Q: The target is bacterial ribosome-binding factor A, which helps the small ribosomal subunit mature.

Its sequence is: MKRQRLDKIDRLIQRELARIVREDLKDPRLGFVTITRVETTADLNYAKVHVGCIGDRHQAKQSLLALESAKRFLRGELGEAVDLRHTPELQFVEDRSAEKAIAVTHLIDEVVKERPGE

The starting design, an 80-residue minibinder, is: HSDGERQAEIARLRRRQVATFMRYGALIPRILVLKDQLDDAEGDDEERRRIRRKLKAAKSSKASTARRYASILLQIRALQ

The predicted pose of the binder on its target:
């Protein structure tokens, strides 16, 4: 499958899944979450769903457990919402890029502290 | 600082953390819509340039909001 078409499929899944999680998932373990990225395999068998979670490590784990418990329900709802040949199985992973961004930002600030703005 | 003052500061930071997280989350659908609009504007160079400017601005806002969220998270961890 071409990269551009796969990118459009990823955006479709991300938008619809975010709506379904927000509107239809009622698990008390689910905290504030944001779907930050979706990466679907070219054969449409799997979609890796990156999830940003608010709070500490325990709260993030609870949110991911809620999503994992609901993955069959969410896949079913996604299949009704999107017009794909095959609805991928969902794999939820935590997006920890905020922690990574801190490390990179601190390094860049030390190196470029006296540089003029670009 | 006393434990009461420390907990009050953590509570203030958590309120800002939630607000920043929600702002970050709102930028994501905006970017997805702009990408779809760019795909739909094939063959219209002026409209594509206009959409690209909006997309660059939205991505910049998302990056800066992510950095603010990360900074708040670090500040909370430092007080715990």
């Amino acid at each position: 499958m071409k990269r551009q078409r796969l990118d459009k499929i990823d955006r479709l899944i991300q938008r619809e899944l975010a709506r379904i999680v927000r509107e239809d998932l009622k698990d008390p373990r689910l905290g504030f979450v944001t779907i930050t990225r979706v990466e679907t395999t070219a054969d449409l068998n799997y979609a890796k769903v990156h999830v940003g979670c608010i709070g500490d490590r325990h709260q993030a784990k609870q949110s991911l457990l809620a999503l994992e418990s609901a993955k069959r329900f969410l896949r079913g709802e996604l299949g009704e919402a999107v017009d794909l040949r095959h609805t991928p199985e969902l794999q939820f992973v935590e997006d920890r890029s905020a922690e990574k961004a801190i490390a990179v930002t601190h390094l860049i600030d030390e190196v470029v502290k006296e540089r003029p703005g670009e | 600082h006393s434990d009461g003052e420390r907990q009050a500061e953590i509570a203030r930071l958590r309120r800002r953390q939630v607000a920043t997280f929600m702002r970050y989350g709102a930028l994501i659908p905006r970017i997805l819509v702009l990408k779809d609009q760019l795909d739909d504007a094939e063959g219209d160079d002026e409209e594509r340039r206009r959409i690209r400017r909006k997309l660059k601005a939205a991505k910049s806002s998302k990056a800066s909001t992510a950095r603010r969220y990360a900074s708040i998270l670090l500040q909370i961890r430092a007080l715990q």

Where does the binder sit?

A: The site spans a charged target helix bearing K8, R11 and R15, a largely nonpolar patch of strands and loops around F32, T36 and I54, and another helix around A98 and E99. The binder's first helix covers the charged helix and the patch, while its second reaches the remaining helix. All structures and outcomes here are computed predictions, not experimental measurements.

Q: Take the start as the working design, until a variant beats it. Is R to L at position 16 likely to gain or lose affinity?

A: Likely neither, so the replacement is not kept. This first-helix position makes no lasting contact with the target as arginine or leucine, which probably explains the indifference.

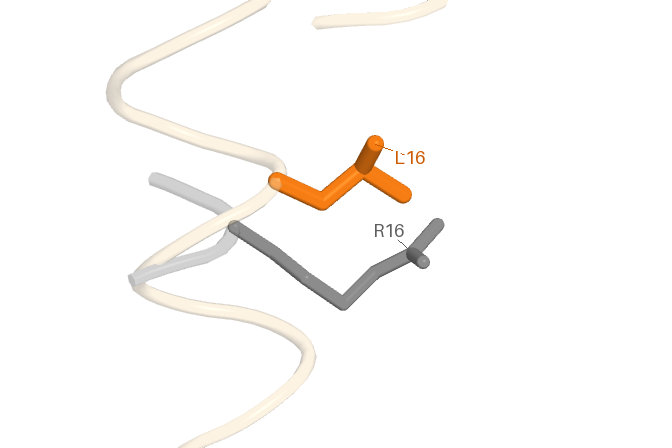
R to L at position 16, with the old side chain gray and the new one orange; target residues, blue in these close-ups, are too distant to appear here. Here and below, any dashes link polar atoms that lie close in one sampled model; the text counts only contacts that most of the models share.

Q: Is the variant with L to A at position 32 better, worse or the same?

A: Much worse, by prediction. Binder L32 rests against target R11, Q14 and R15, whereas alanine reaches only R11, and the binder shifts. Leucine probably supplies the bulk needed to meet the nonpolar stems of those long side chains.

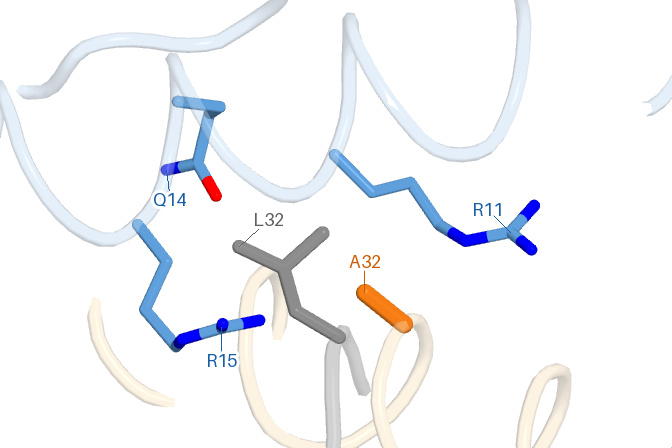
L to A at position 32, with target R11, Q14 and R15.

Q: Do F to M at position 21 and Y to Q at position 24 together make the binder less effective?

A: Yes, predicted binding is weaker. Binder F21 lies across target F32, V33, T34, G52, C53 and I54, and methionine retains only F32, G52 and I54. Binder Y24 leans on target T36, which glutamine merely grazes. Both rings go at once, so neither loss can be blamed alone.

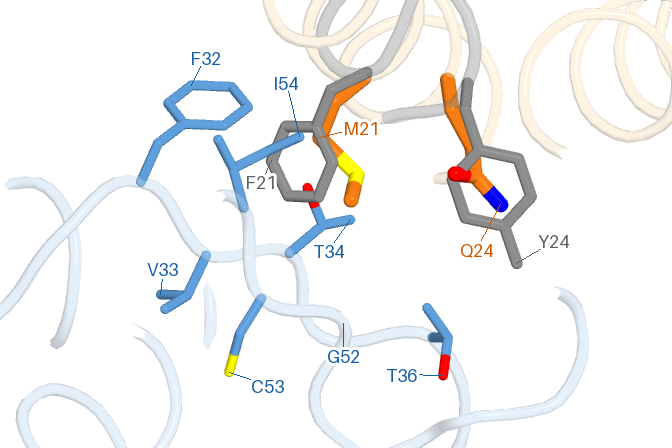
F to M at position 21 and Y to Q at position 24, with target residues including F32, T36 and I54.

Q: Tell me plainly whether G to V at position 25 helps or harms.

A: It harms predicted binding greatly. Binder G25 just brushes target T34, and with valine the binder has no reliable placement. There may be no room for a branched side chain where the helix passes the target's strand.

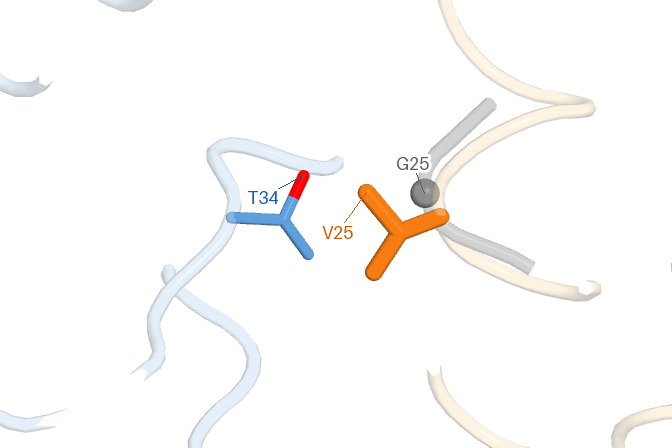
G to V at position 25, beside target T34.

Q: True or false: with K to R at position 35 and D to F at position 39, the binder no longer binds as well.

A: True, it is expected to bind far less well. Binder K35 lies along target R11, while binder D39 touches target K8 and forms a salt bridge with R11. The variant has no dependable bound arrangement. Losing the acid is a plausible cause, but the replacements are not separated here.

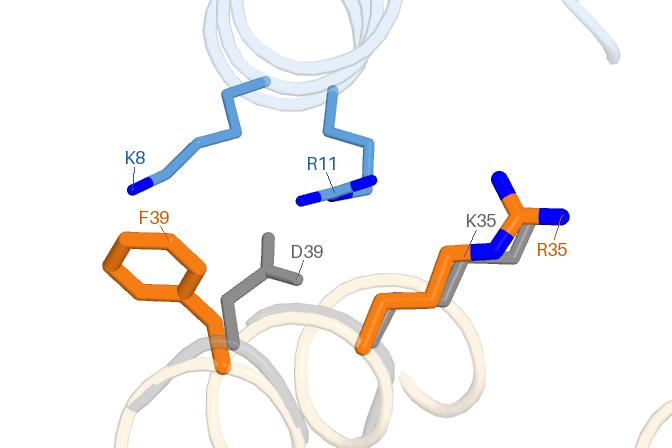
K to R at position 35 and D to F at position 39, overlaid on the earlier pose with target K8 and R11.

Q: Is I to W at position 28 likely to gain or lose affinity?

A: Likely to lose a great deal. Binder I28 sits on target T36. Tryptophan keeps that contact and adds target T34, but binder F21 loses its own contact with T34. The large ring may disturb the neighboring packing.

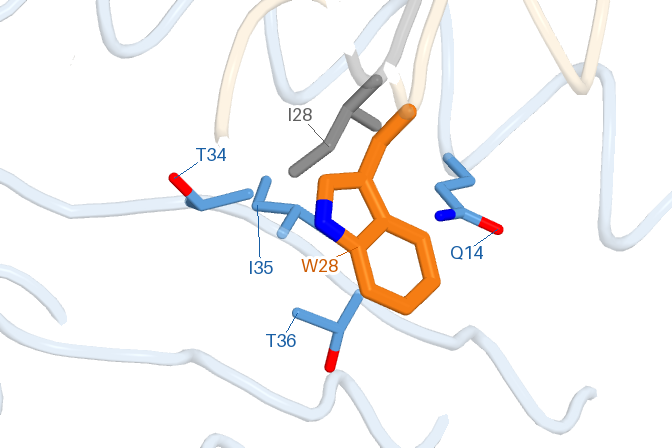
I to W at position 28, with target Q14, T34, I35 and T36.

Q: Is Q to L at position 17 better, worse or the same as the working design?

A: About the same in the predictions, and it is not kept. Glutamine rests against target I54, while leucine only skims it. A greasier side chain apparently gains nothing without a closer fit.

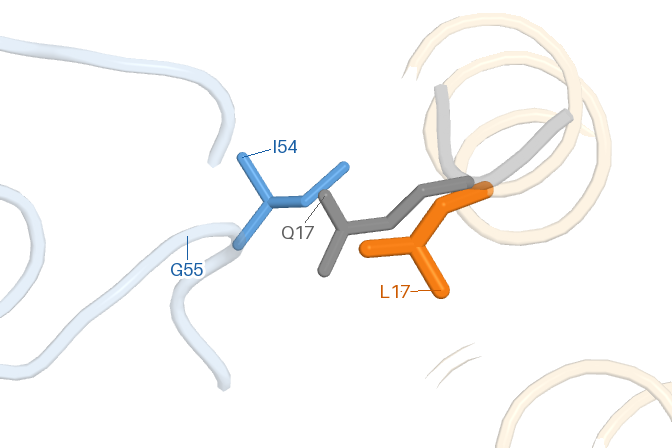
Q to L at position 17, near target I54 and G55.

Q: Does L to F at position 32 render the binder less effective?

A: Yes, far less, as modelled. Leucine fits against target R11, Q14 and R15, but phenylalanine leaves the binder's placement uncertain. Since alanine also fares badly, this spot seems to need a particular size and shape.

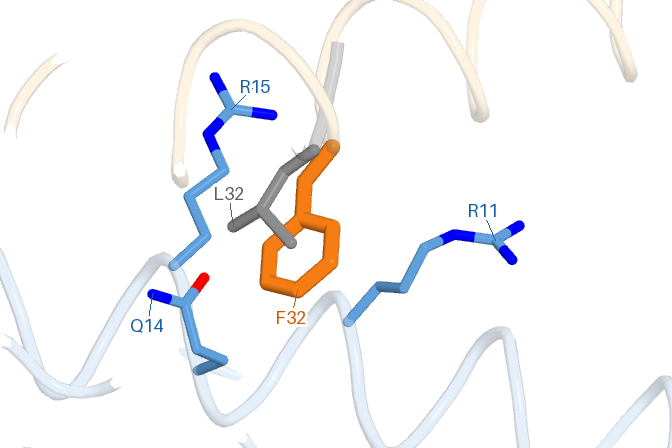
L to F at position 32, with target R11, Q14 and R15.

Q: Does F to M at position 21, on its own, help or harm?

A: It harms predicted binding severely. Of the broad target patch under the ring, only I54 stays in contact, suggesting that a flexible chain cannot stand in for a flat aromatic face. The loss is milder when glutamine also occupies binder position 24, though the contacts do not show why methionine sits better there.

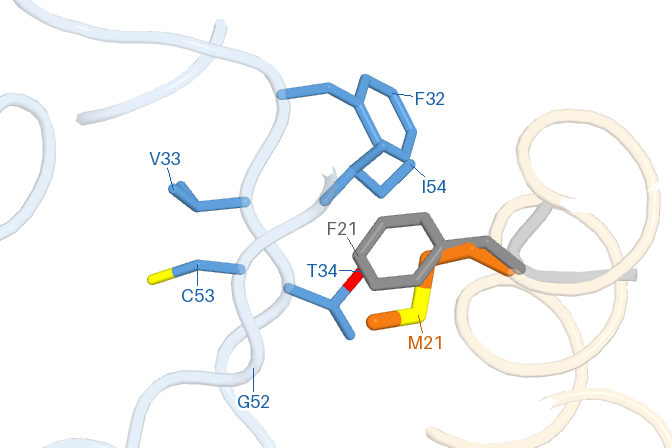
F to M at position 21, with target F32, V33, T34, G52, C53 and I54.

Q: True or false: F to A at position 21 with K to D at position 35 falls short of the working design.

A: True, computed binding is far poorer, and no convincing complex emerges. Alanine removes the ring that covers target F32 and I54, and aspartate replaces the long lysine lying along target R11. Either could contribute.

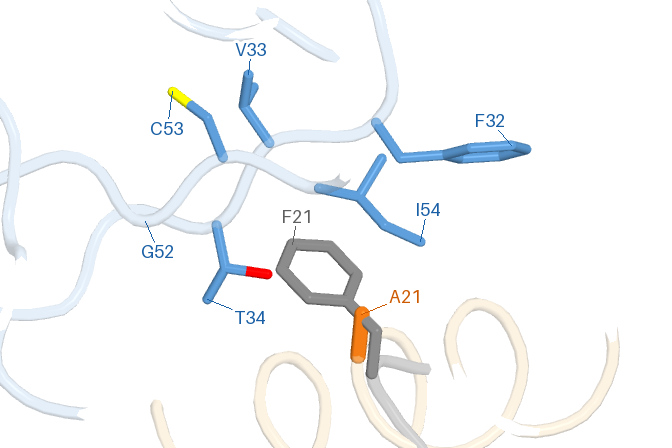
F to A at position 21, overlaid on the earlier pose with target residues including F32, T34 and I54.

Q: Assess I to Q at position 28 with K to Q at position 35. Is affinity likely to rise or fall?

A: Likely to fall sharply. The original residues meet target T36 and R11, respectively, and the variant cannot be placed with confidence. A polar amide may be a poor substitute for isoleucine's packing, although its share of the loss is unknown.

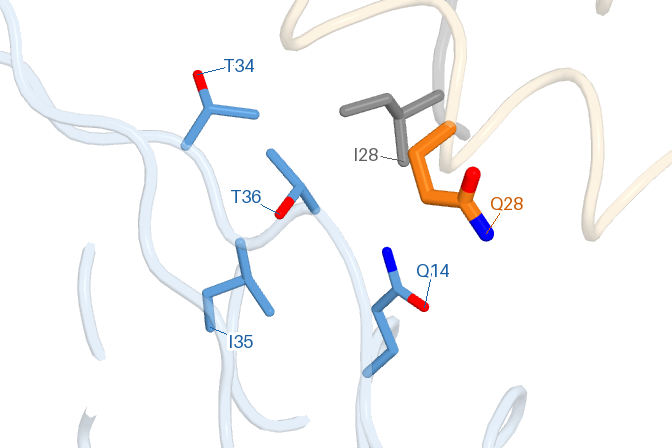
I to Q at position 28, overlaid on the earlier pose with target Q14, T34, I35 and T36.

Q: Is D to T at position 39 better, worse or the same?

A: Much worse, by prediction. Aspartate contacts target K8 and pairs with the charge of target R11, while neutral threonine hardly reaches either. This single replacement suggests that the salt bridge matters.

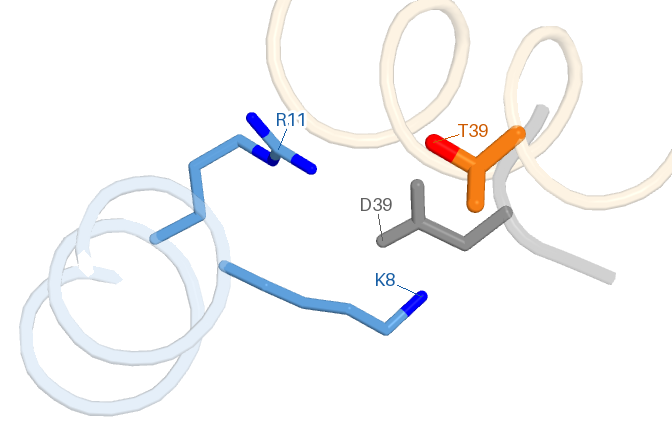
D to T at position 39, with target K8 and R11.

Q: Does L to V at position 74 make the binder less effective?

A: No, it is predicted to be about equally effective, so leucine stays. On the second helix, binder L74 grazes target I102 and H106. Valine settles against I102, but that closer contact brings no evident benefit.

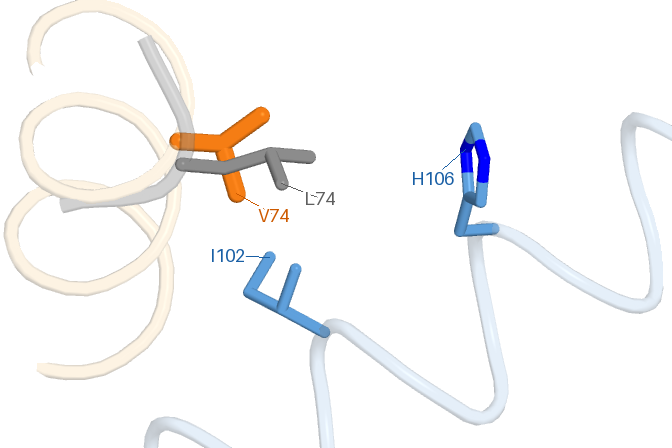
L to V at position 74, with target I102 and H106.

Q: Tell me plainly whether Q to E at position 17 helps or harms.

A: It helps predicted binding, and E17 enters the working design. Both side chains rest on target I54, so the contacts do not explain the gain. Glutamate keeps nearly the same shape, and its negative charge might suit the arginine-rich stretch of binder around it.

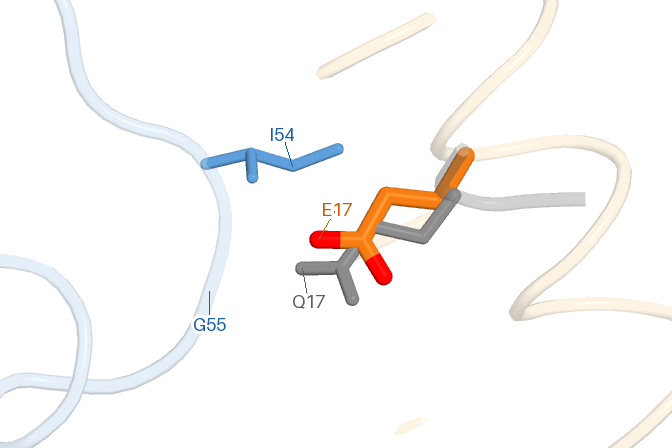
Q to E at position 17, near target I54 and G55.

Q: True or false: with F to L at position 21 and G to N at position 25, the binder no longer matches the working design.

A: True, it is expected to bind far less well, with no trustworthy placement. Leucine offers the target's nonpolar patch no ring, and asparagine adds bulk beside target T34. Both positions are sensitive on their own, so either replacement could be responsible.

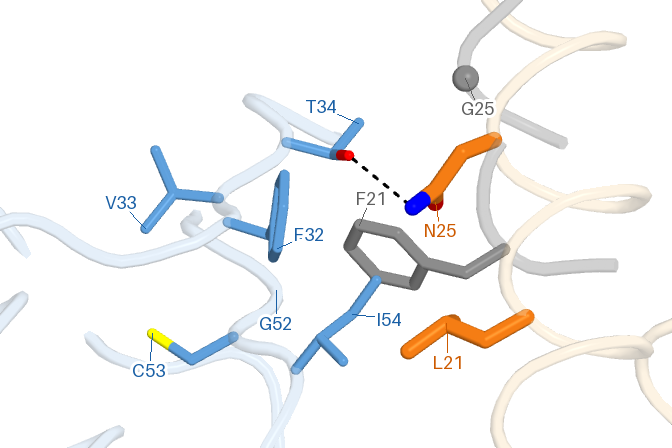
F to L at position 21 and G to N at position 25, with target residues including F32, T34 and I54.

Q: Is P to M at position 29 with K to E at position 59 likely to gain or lose affinity?

A: Likely to gain, and both are carried forward. Binder P29 has no stable target contact, whereas methionine reaches target A18. Removing proline may also steady the first helix. Position 59, on the second helix, has no lasting contact either way. The new packing is an appealing explanation, but neither replacement is tested alone.

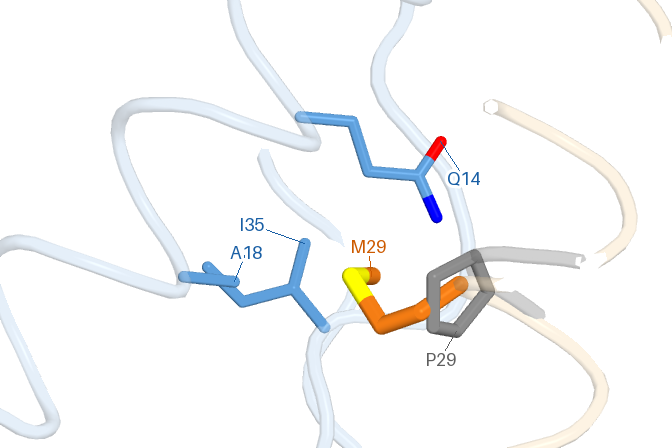
P to M at position 29, with target Q14, A18 and I35.

Q: Is L to A at position 74 better, worse or the same?

A: Better, as modelled, and it joins the working design. Just before this replacement, binder L74 presses against target I102 and H106. Alanine gives up both, and binder L73 also leaves I102. In exchange, binder Y24 and A66 meet target A98, and binder Y69 meets target E99. The smaller side chain may let the helices settle together differently.

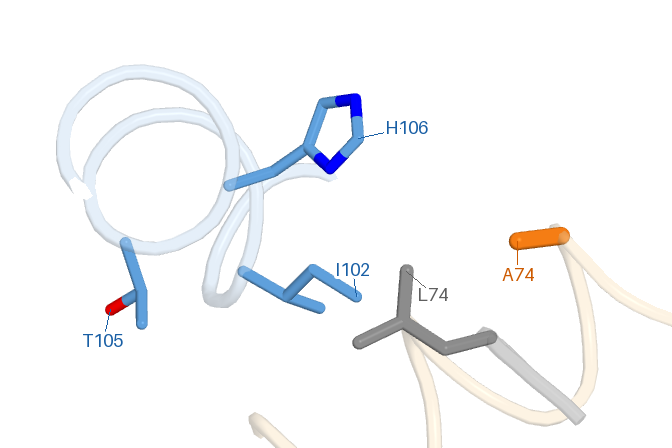
L to A at position 74, with target I102, T105 and H106.

Q: Does S to Q at position 71 render the binder less effective?

A: No, predicted binding holds about level, and serine stays. Glutamine extends from the second helix to lie against target I102, which serine only brushes. Again, more contact with I102 brings no clear reward.

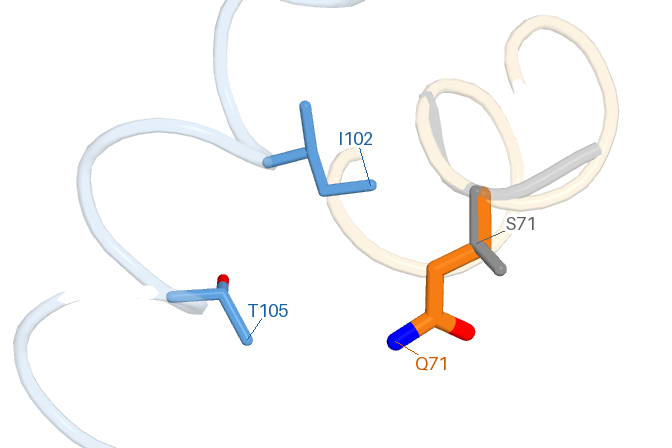
S to Q at position 71, with target I102 and T105.

Q: Does G to F at position 25 help or harm?

A: It harms predicted binding greatly. Where glycine skims target T34, phenylalanine contacts target R22 and T34, and binder E17 gains a hydrogen bond to the backbone of target G55. However, binder M29 loses target A18. As with valine, added bulk probably spoils the helix's close approach.

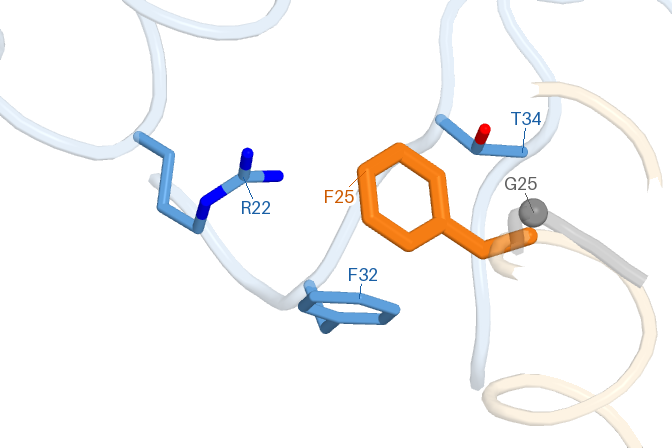
G to F at position 25, with target R22, F32 and T34.

Q: Which design comes out best overall?

A: The one combining Q to E at position 17, P to M at position 29, K to E at position 59 and L to A at position 74. It is predicted to bind far better than the start, with a confidently modelled interface.

Its sequence is: HSDGERQAEIARLRRREVATFMRYGALIMRILVLKDQLDDAEGDDEERRRIRRKLKAAESSKASTARRYASILAQIRALQ

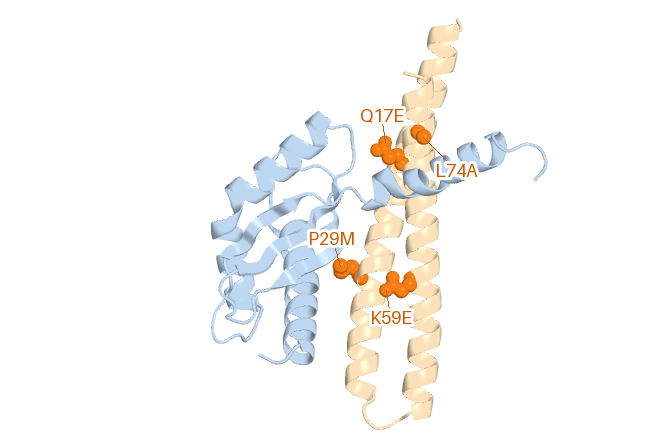
The whole final complex, with the target pale blue, the binder pale orange and side chains that differ from the start as orange spheres.

Q: What does this target want from a binder?

A: The predictions favor a first helix that matches both the nonpolar patch and the charged helix. For the patch, that means phenylalanine at binder position 21, glycine at 25 and a moderately sized nonpolar residue, isoleucine, at 28. For the charged helix, it means leucine at 32 and acids at 36 and 39 facing target R11, although D36 is never varied. Binder K35 also lies along R11, but it changes only alongside other positions, so its importance is unresolved.

They also favor glutamate at binder position 17, methionine at 29 together with glutamate at 59, and a small alanine at 74, with the second helix resting around target A98 and E99. They argue against adding bulk at 25 or 28, resizing 32, removing the ring at 21 or neutralizing 39. Extra contacts alone are a poor guide, especially when they displace existing ones.